Antibody Fv variants against a bacterial SnoaL-like protein

The target is a bacterial SnoaL-like domain-containing protein, possibly one domain of a longer chain. The site spans helices, strands and loops, with several glutamates, an arginine, a loop asparagine and small nonpolar patches.

Target sequence: MDESLARFVALYQQLNRDELHRLPEVYANEVVFTDPAHRIEGLAALTDYFAALYQRLAYCRFVITSQLQQGRQAWLGWTMTFSHPRLRGGAPVAVEGATRLEFDETGKVCLHRDYFDMGAMLYEQLPLLGSVVRTIKGRLGA

Starting Fv: VH: EVTLKESGPALVKPTQTLTLTCTFSGFSGDLDYVTVGWIRQPPGKALEWLANIYRLDRKYYNPSLKNRLTISKDTSKNQVVLTMTNMDPVDTATYYCARIGDNAFGVWGQGTMVTVSS VL: DIQMTQSPSSLSASVGDRVTITCLASEDIYKALAWYQQKPGKAPKLLIYAASKLQSGVPSRFSGSGSGTDYTLTISSLQPEDFATYYCQQGYSLTWTFGGGTKVEIK

Co-folded model of the target and the binder:
């Protein structure tokens, strides 16, 4: 099981628009992905979600800052740094979060739930024009 | 070593509801992790996927049949149950249950033939 | 729905022949592809999963290959017990799909 978490962490920190074909290496086809704004069922839908996300962002990186695993469950702490060309002139934005994972019998992720600091995201949305807020909400609410 | 066995009626009249039971044996551990699908095969024809059931009662159905199918898991009885409503003679087939692993069906039951006729 | 187009629908071959069967998916299935063998009156038997991984107890003359939308099952030297119908199946989407089958018959 340590190998499963290590494989996920390595891939997740390297994800970008050109690496989405690697999602099946770490996700089960029946994965359920949840974040504060979305619930996505199945690897095909998750791949589409990440593709749409990376199409909107000029830059997105996850740095895993902590890891705990017990059996088939794991918790990750992370920092996500991203930029959007129409947000703060393209300047990076950092958001801290956590992820709960569950692995299936083959070591692939079948449950992925993100928790992140909505306060940090909210504060940045408030100083910016409505077009930026609508773009982010469309991504989060869709 | 996990084994599966289908049970249910061999003959069903048109419009009736078919109930099939898949019983597992020969495994240990958390039964919520035992994932199962149902497949049918009309005589002389190809395999047709019907439904899968996963952990936490997550279930998915063949879109052309979803309004007629219900799948459920009873871990206290080591069973998965498939219900198919409004049976028609075209639904005559051998029905299989199978254990899911690695996006495939690794262990199959022997199948049960269901004939739909008046 | 992801459609699986399997070809040929039937073939005749002799013992010792190399046999290939193809399966085309209507979209990328990322190697979530399984192959099954079915003999008359019997349940299907899993041969290959994840496009190329051999199921335990399956003879090494069976192999699978492919990626994207194009997948192939190969029997390197056909044996008498290999005359059967073969099916592919995609397991990438939440709604699974079988190919139409390939019947392998004695020449």
């Amino acid at each position: 099981m340590d190998e499963s978490l290590a494989r996920f962490v390595a891939l997740y920190q390297q994800l970008n628009r050109d690496e989405l074909h690697r999602l099946p290496e770490v996700y089960a086809n029946e994965v359920v992905f949840t974040d504060p704004a979305h619930r996505i069922e199945g690897l095909a839908a998750l791949t589409d979600y990440f593709a749409a996300l990376y199409q909107r962002l000029a830059y997105c990186r996850f740095v895993i800052t902590s890891q705990l695993q017990q059996g088939r469950q794991a918790w990750l702490g992370w920092t996500m740094t991203f930029s959007h060309p129409r947000l703060r002139g393209g300047a990076p934005v950092a958001v801290e979060g956590a992820t709960r994972l569950e692995f299936d019998e083959t070591g692939k992720v079948c449950l992925h739930r993100d928790y992140f600091d909505m306060g940090a995201m909210l504060y940045e949305q408030l100083p910016l024009l409505g077009s930026v807020v609508r773009t982010i909400k469309g991504r989060l609410g869709a | 070593e996990v084994t599966l066995k289908e049970s249910g009626p061999a003959l069903v009249k048109p419009t009736q509801t078919l109930t099939l039971t898949c019983t597992f044996s020969g495994f240990s551990g958390d039964l919520d992790y035992v994932t199962v699908g149902w497949i049918r095969q009309p005589p002389g024809k190809a395999l047709e996927w019907l439904a899968n059931i996963y952990r936490l009662d997550r279930k998915y159905y063949n879109p052309s049949l979803k309004n007629r199918l219900t799948i459920s898991k009873d871990t206290s009885k080591n069973q998965v149950v498939l219900t198919m409503t409004n049976m028609d003679p075209v639904d005559t087939a051998t029905y299989y249950c199978a254990r899911i692993g690695d996006n495939a069906f690794g262990v199959w039951g022997q199948g049960t033939m269901v004939t739909v006729s008046s | 729905d992801i459609q699986m187009t399997q070809s040929p629908s039937s073939l005749s071959a002799s013992v010792g022949d190399r046999v290939t069967i193809t399966c085309l998916a209507s979209e990328d299935i990322y190697k979530a592809l399984a192959w099954y063998q079915q003999k008359p009156g019997k349940a299907p038997k899993l041969l290959i999963y994840a496009a190329s991984k051999l199921q335990s107890g399956v003879p090494s003359r069976f192999s699978g290959s492919g990626s994207g939308t194009d997948y192939t099952l190969t029997i390197s030297s056909l044996q008498p017990e290999d005359f059967a119908t073969y099916y592919c199946q995609q397991g990438y989407s939440l709604t699974w799909t079988f190919g139409g089958g390939t019947k392998v018959e004695i020449k």

Numbering runs sequentially along each chain, not by an antibody scheme. All structures and binding outcomes here are computed predictions, not measurements.

At the start, heavy-chain Arg55 and Arg99 form salt bridges with target Glu102 and Glu105, respectively. The light chain rests against the target's helices, and its CDR-L3 backbone hydrogen-bonds to target Asn29. This design is the current lead until a variant outranks it.

1. The first trial combines heavy-chain Y60F and G101L with light-chain W96Y. Tyr60 hydrogen-bonds to target Glu41, Gly101 has no stable contact, and Trp96 grazes target Asn29. The variant ranks about level with the current lead and is not kept. Phe60 lacks the hydroxyl for the hydrogen bond, while Leu101 gains contact with target Glu105, so loss and gain may cancel.

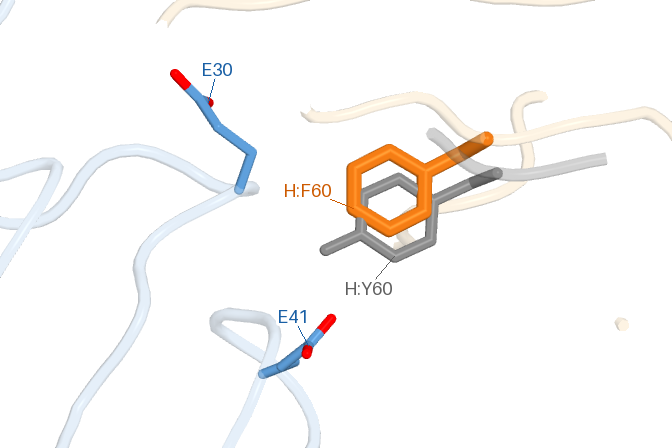
Heavy-chain Y60F beside target Glu30 and Glu41, with the old side chain gray, the new one orange and target residues blue. The close-ups each come from a single predicted structure, whose polar contacts are dashed; the discussion ignores those that don't recur across predictions.

2. Light-chain Y30F, Y92V and L94F come next. Tyr30 lies against target His21 and Pro24, Tyr92 against target Leu43 and Ala44, and Leu94 against target Glu30, Glu41 and Gly42. The result is a far poorer predicted binder. It cannot be placed reliably on the target, so any cause, such as valine falling short of the tyrosine's contacts, is conjecture.

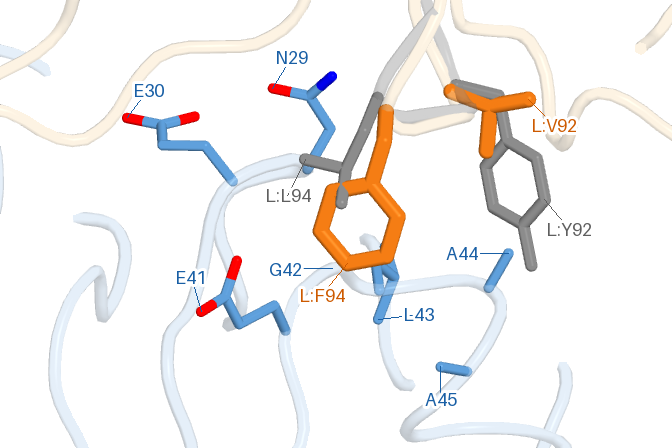
Light-chain L94F and Y92V, overlaid on the earlier pose near target Asn29, Glu30 and Glu41 through Ala45.

3. Heavy-chain N103T accompanies light-chain Y92L and S93Y. Asn103 and the Ser93 backbone both meet target Asn29, and Tyr92 covers target Leu43 and Ala44. This trial ranks far worse. No dependable pose emerges, but changing three residues around target Asn29 may disturb an anchor point.

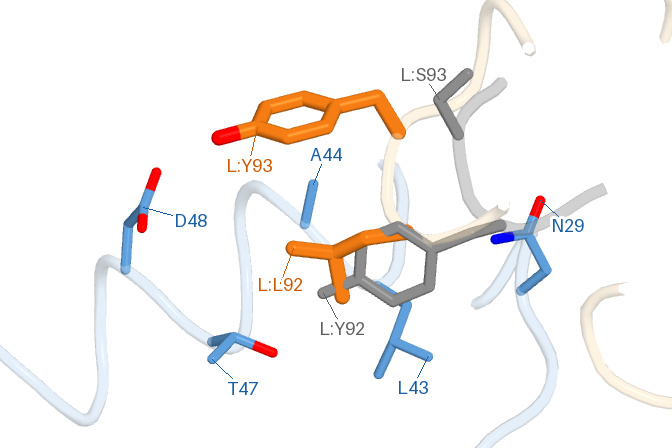
Light-chain Y92L and S93Y with target Asn29, Leu43, Ala44 and Thr47.

4. Heavy-chain Y33D replaces a ring resting on target Arg72, and light-chain S93Y replaces a serine whose backbone bonds to target Asn29. The pair ranks better and becomes the current lead. Asp33 forms a salt bridge with target Arg72, although it sits near the like-charged Glu105, and Tyr93 leans on target Ala44. Either the charge pairing or the added packing could account for the gain.

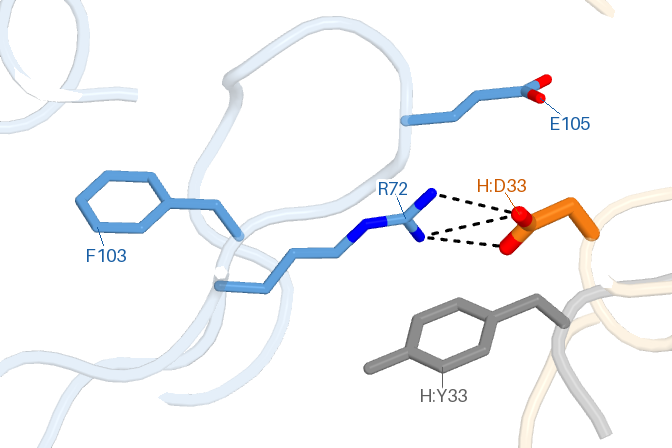
Heavy-chain Y33D with target Arg72, Phe103 and Glu105.

5. The mutations are heavy-chain R58G and light-chain Y93K. Arg58 lies across target Val32, near Arg39, and hydrogen-bonds to the target's Cys110 backbone, while Tyr93 touches target Ala44. Predicted binding is far poorer, and the pose is uncertain. Glycine removes all of the arginine's side-chain contacts and may loosen CDR-H2, though the lysine could share the blame.

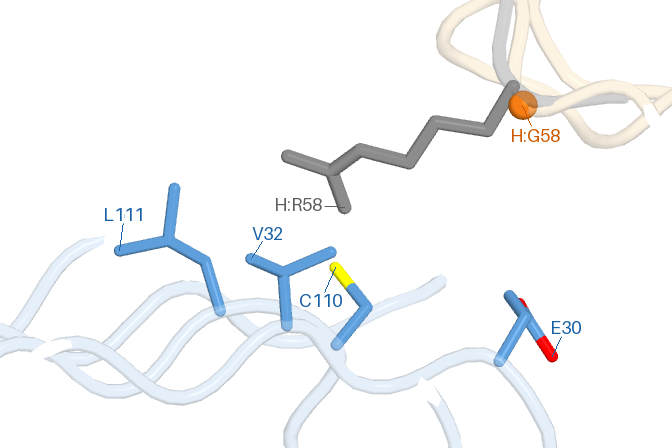
Heavy-chain R58G, overlaid on the earlier pose near target Glu30, Val32, Cys110 and Leu111.

6. Light-chain G91T and Y93Q alter CDR-L3, where the Gly91 backbone bonds to target Asn29 and Tyr93 meets target Ala44. The ranking is essentially unchanged, and the current lead stays. Both new residues hydrogen-bond to target Asn29 through their backbones, which may explain why different side chains fit. Elsewhere, heavy-chain Arg55 regains its salt bridge with target Glu102.

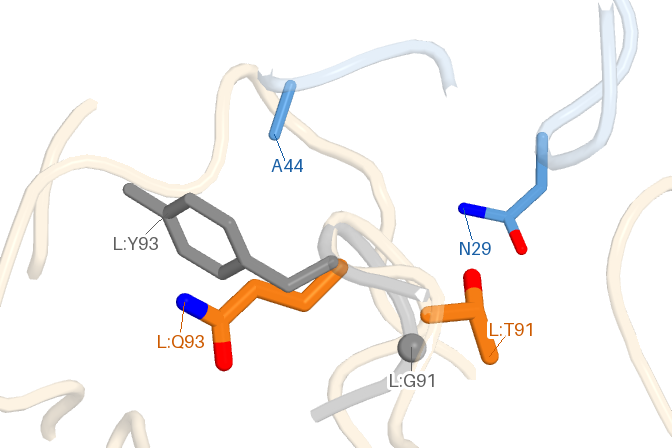
Light-chain Y93Q and G91T with target Asn29 and Ala44.

7. Heavy-chain F27Q and R58Q join light-chain Y92F. Phe27 has no lasting target contact, Arg58 engages target Val32 and Cys110, and Tyr92 engages target Asn29 and Ala44. The variant ranks far worse and has no trustworthy pose. Glutamine lacks arginine's reach and charge, a plausible cause that this trial does not isolate.

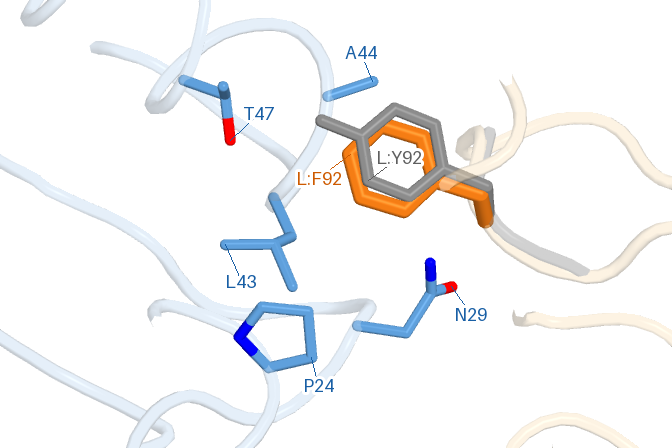
Light-chain Y92F, overlaid on the earlier pose near target Pro24, Asn29, Leu43, Ala44 and Thr47.

8. Heavy-chain D33R and R55I are combined with light-chain Y92F. Asp33 pairs with target Arg72, Arg55 sits near that same positive charge, and Tyr92 contacts target Asn29 and Ala44. This is a much poorer predicted binder. Yet Arg33 forms salt bridges with target Glu102 and Glu105, Ile55 touches target Cys110, and Phe92 keeps the tyrosine's contacts. Repulsion between Arg33 and target Arg72 may contribute, but the contacts do not explain so large a drop.

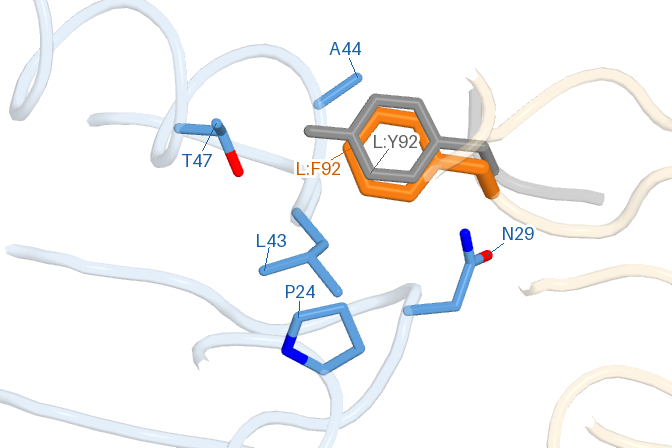
Light-chain Y92F with target Pro24, Asn29, Leu43, Ala44 and Thr47.

9. This trial makes heavy-chain F27Y and R58H along with light-chain Y93V. Phe27 makes no regular contact, Arg58 reaches target Val32 and Cys110, and Tyr93 rests on target Ala44. It ranks far worse than the current lead. The pose is unresolved, but histidine, shorter and mostly neutral, is probably a poor stand-in for arginine.

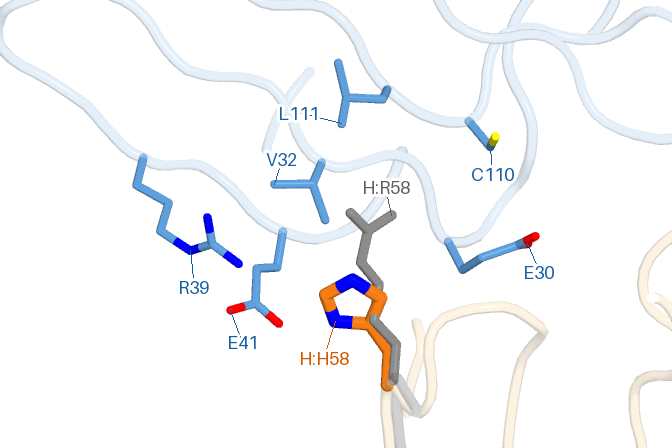
Heavy-chain R58H, overlaid on the earlier pose near target Glu30, Val32, Arg39 and Cys110.

10. Heavy-chain D33N, Y54L and R58Q change the residues facing target Arg72, Glu30 and Val32, respectively. A far poorer predicted binder results, with no reliable placement. Asparagine cannot keep the salt bridge, and leucine removes an aromatic face. Still, the loss of Arg58 is the feature shared with trials 5, 7 and 9, making it the main suspect.

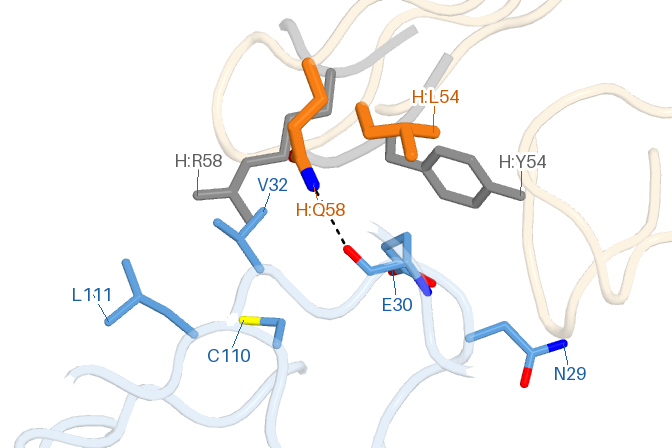
Heavy-chain R58Q and Y54L with target Asn29, Glu30, Val32 and Cys110.

11. Heavy-chain D33Y restores the starting tyrosine, alongside light-chain Y30L and A32V. Asp33 pairs with target Arg72, while neither light-chain residue holds a steady contact in the current lead. The variant ranks better, and all three mutations carry forward. Leu30 meets target His21, Pro24 and Thr47, and Val32 also reaches that proline. Tyr33 lies against target Arg72 and Asp104, and heavy-chain Arg55 pairs with target Glu102. Nonpolar packing on the helix plausibly helps, and the Asp33 salt bridge appears dispensable.

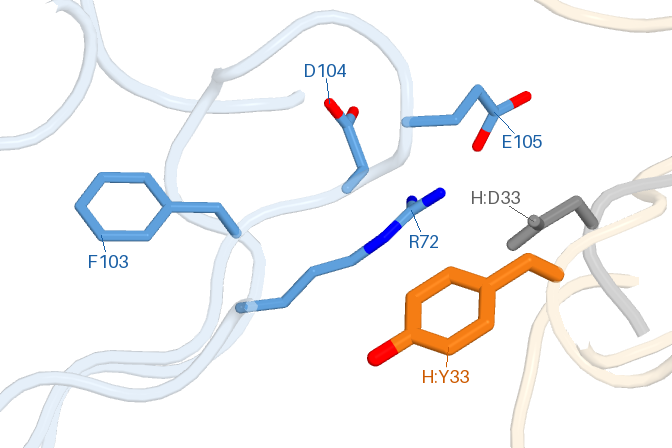
Heavy-chain D33Y with target Arg72, Phe103, Asp104 and Glu105.

12. Heavy-chain Y54H comes with light-chain Y93I and W96Q. Tyr54 rests on target Glu30, Tyr93 touches target Ala44, and both Trp96 and the Tyr93 backbone now hydrogen-bond to target Asn29. The combination ranks worse. His54 adds a hydrogen bond to target Glu30, but Ile93 and Gln96 lose the bonds to target Asn29, which probably matter more.

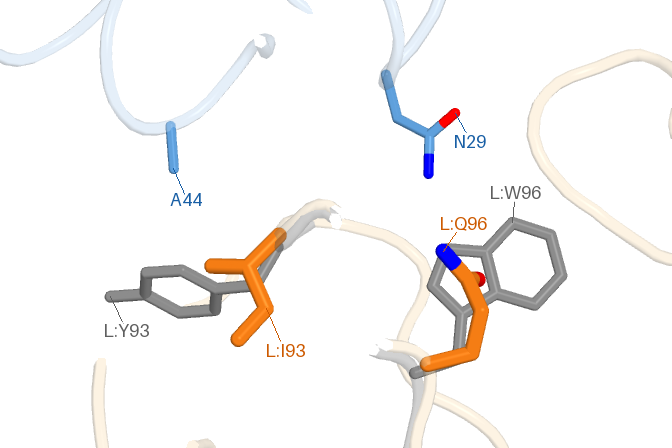
Light-chain Y93I and W96Q with target Asn29 and Ala44.

13. Heavy-chain T35N and Y54K replace a threonine with no consistent contact and the ring on target Glu30. The variant is a poorer predicted binder. Lys54 makes a salt bridge with target Glu30 and a hydrogen bond to target Asn29, but heavy-chain Tyr33 loses target Arg72 and Asp104, and heavy-chain Asp102 loses target Thr106. The new charge pair may not repay the packing lost elsewhere.

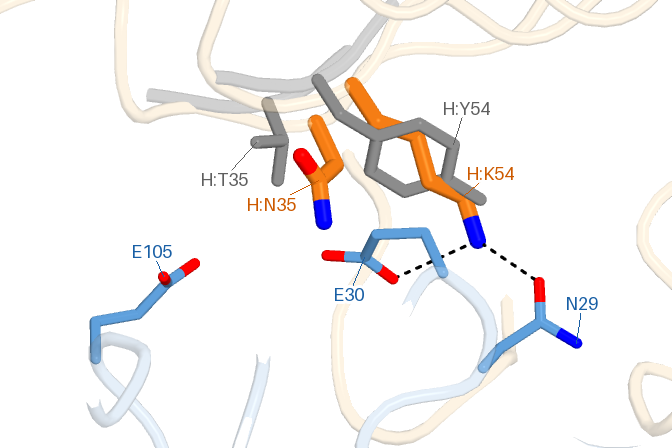
Heavy-chain Y54K and T35N with target Asn29, Glu30 and Glu105.

14. Heavy-chain Y33E and N103W are tried with light-chain Y92H. Tyr33 contacts target Arg72 and Asp104, Asn103 bonds to the target's Asn29 backbone, and Tyr92 engages target Asn29, Leu43, Ala44 and Thr47. The design ranks far worse, leaving no credible pose to inspect. Tryptophan may be too bulky beside target Asn29, though either lost tyrosine could also matter.

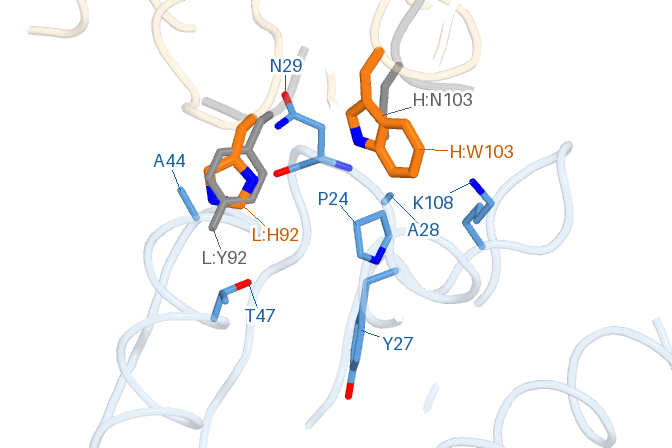
Heavy-chain N103W and light-chain Y92H with target Pro24, Tyr27, Asn29, Ala44 and Lys108.

15. Heavy-chain L56F and N103H accompany light-chain Y93T. Leu56 has no persistent contact, Asn103 bonds to target Asn29, and Tyr93 meets target Asn29 and Ala44. This better predicted binder becomes the current lead. Phe56 reaches target Glu102 and Leu111. His103 hydrogen-bonds to the backbone of target Pro24 and Tyr27 and nestles against target Ala28, Asn29 and Lys108. Thr93 keeps the backbone bond to target Asn29. The wider heavy-chain contact likely helps, but no mutation is tested alone.

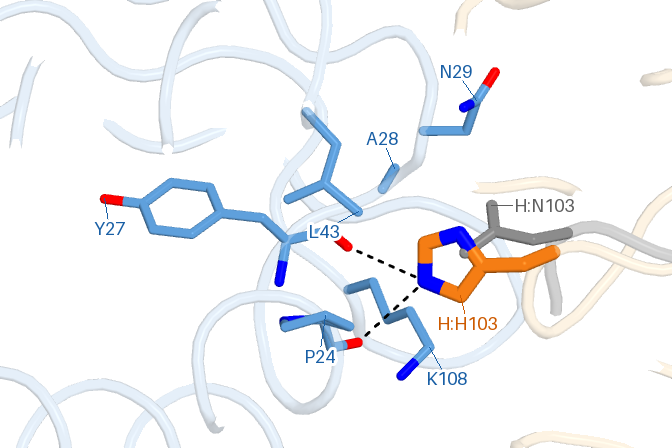
Heavy-chain N103H with target Pro24, Tyr27, Ala28, Asn29 and Lys108.

The trial 15 design is the best overall, ranking far better than the start with a confidently predicted interface. Its net mutations are heavy-chain L56F and N103H and light-chain Y30L, A32V and S93T.

Final Fv: VH: EVTLKESGPALVKPTQTLTLTCTFSGFSGDLDYVTVGWIRQPPGKALEWLANIYRFDRKYYNPSLKNRLTISKDTSKNQVVLTMTNMDPVDTATYYCARIGDHAFGVWGQGTMVTVSS VL: DIQMTQSPSSLSASVGDRVTITCLASEDILKVLAWYQQKPGKAPKLLIYAASKLQSGVPSRFSGSGSGTDYTLTISSLQPEDFATYYCQQGYTLTWTFGGGTKVEIK

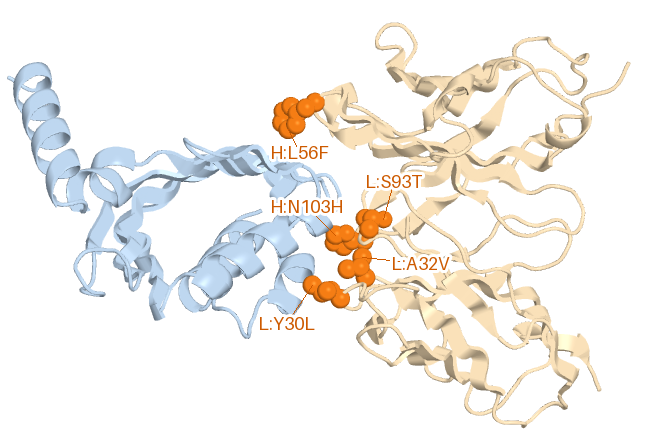
The final complex, with the target pale blue, the binder pale orange and side chains that differ from the start as orange spheres.

The predictions favor a binder that surrounds target Asn29, using the backbone of light-chain residues 91 to 93, light-chain Trp96 and a medium-sized hydrogen-bonding side chain such as histidine at heavy-chain 103. They favor keeping heavy-chain Arg58 on the target's strands and light-chain Tyr92 on target Leu43 and Ala44. Every variant replacing either ranks far worse, although always with other mutations present. Light-chain 93 is more permissive, accepting tyrosine, glutamine or threonine.

Around that core, the best-ranked design sets aliphatic side chains at light-chain 30 and 32 against target Pro24, aromatic rings at heavy-chain 33, 54 and 56, and heavy-chain Arg55 and Arg99 opposite target Glu102 and Glu105. The predictions argue against replacing heavy-chain Tyr54, and against adding salt bridges at the expense of existing packing or beside a like charge.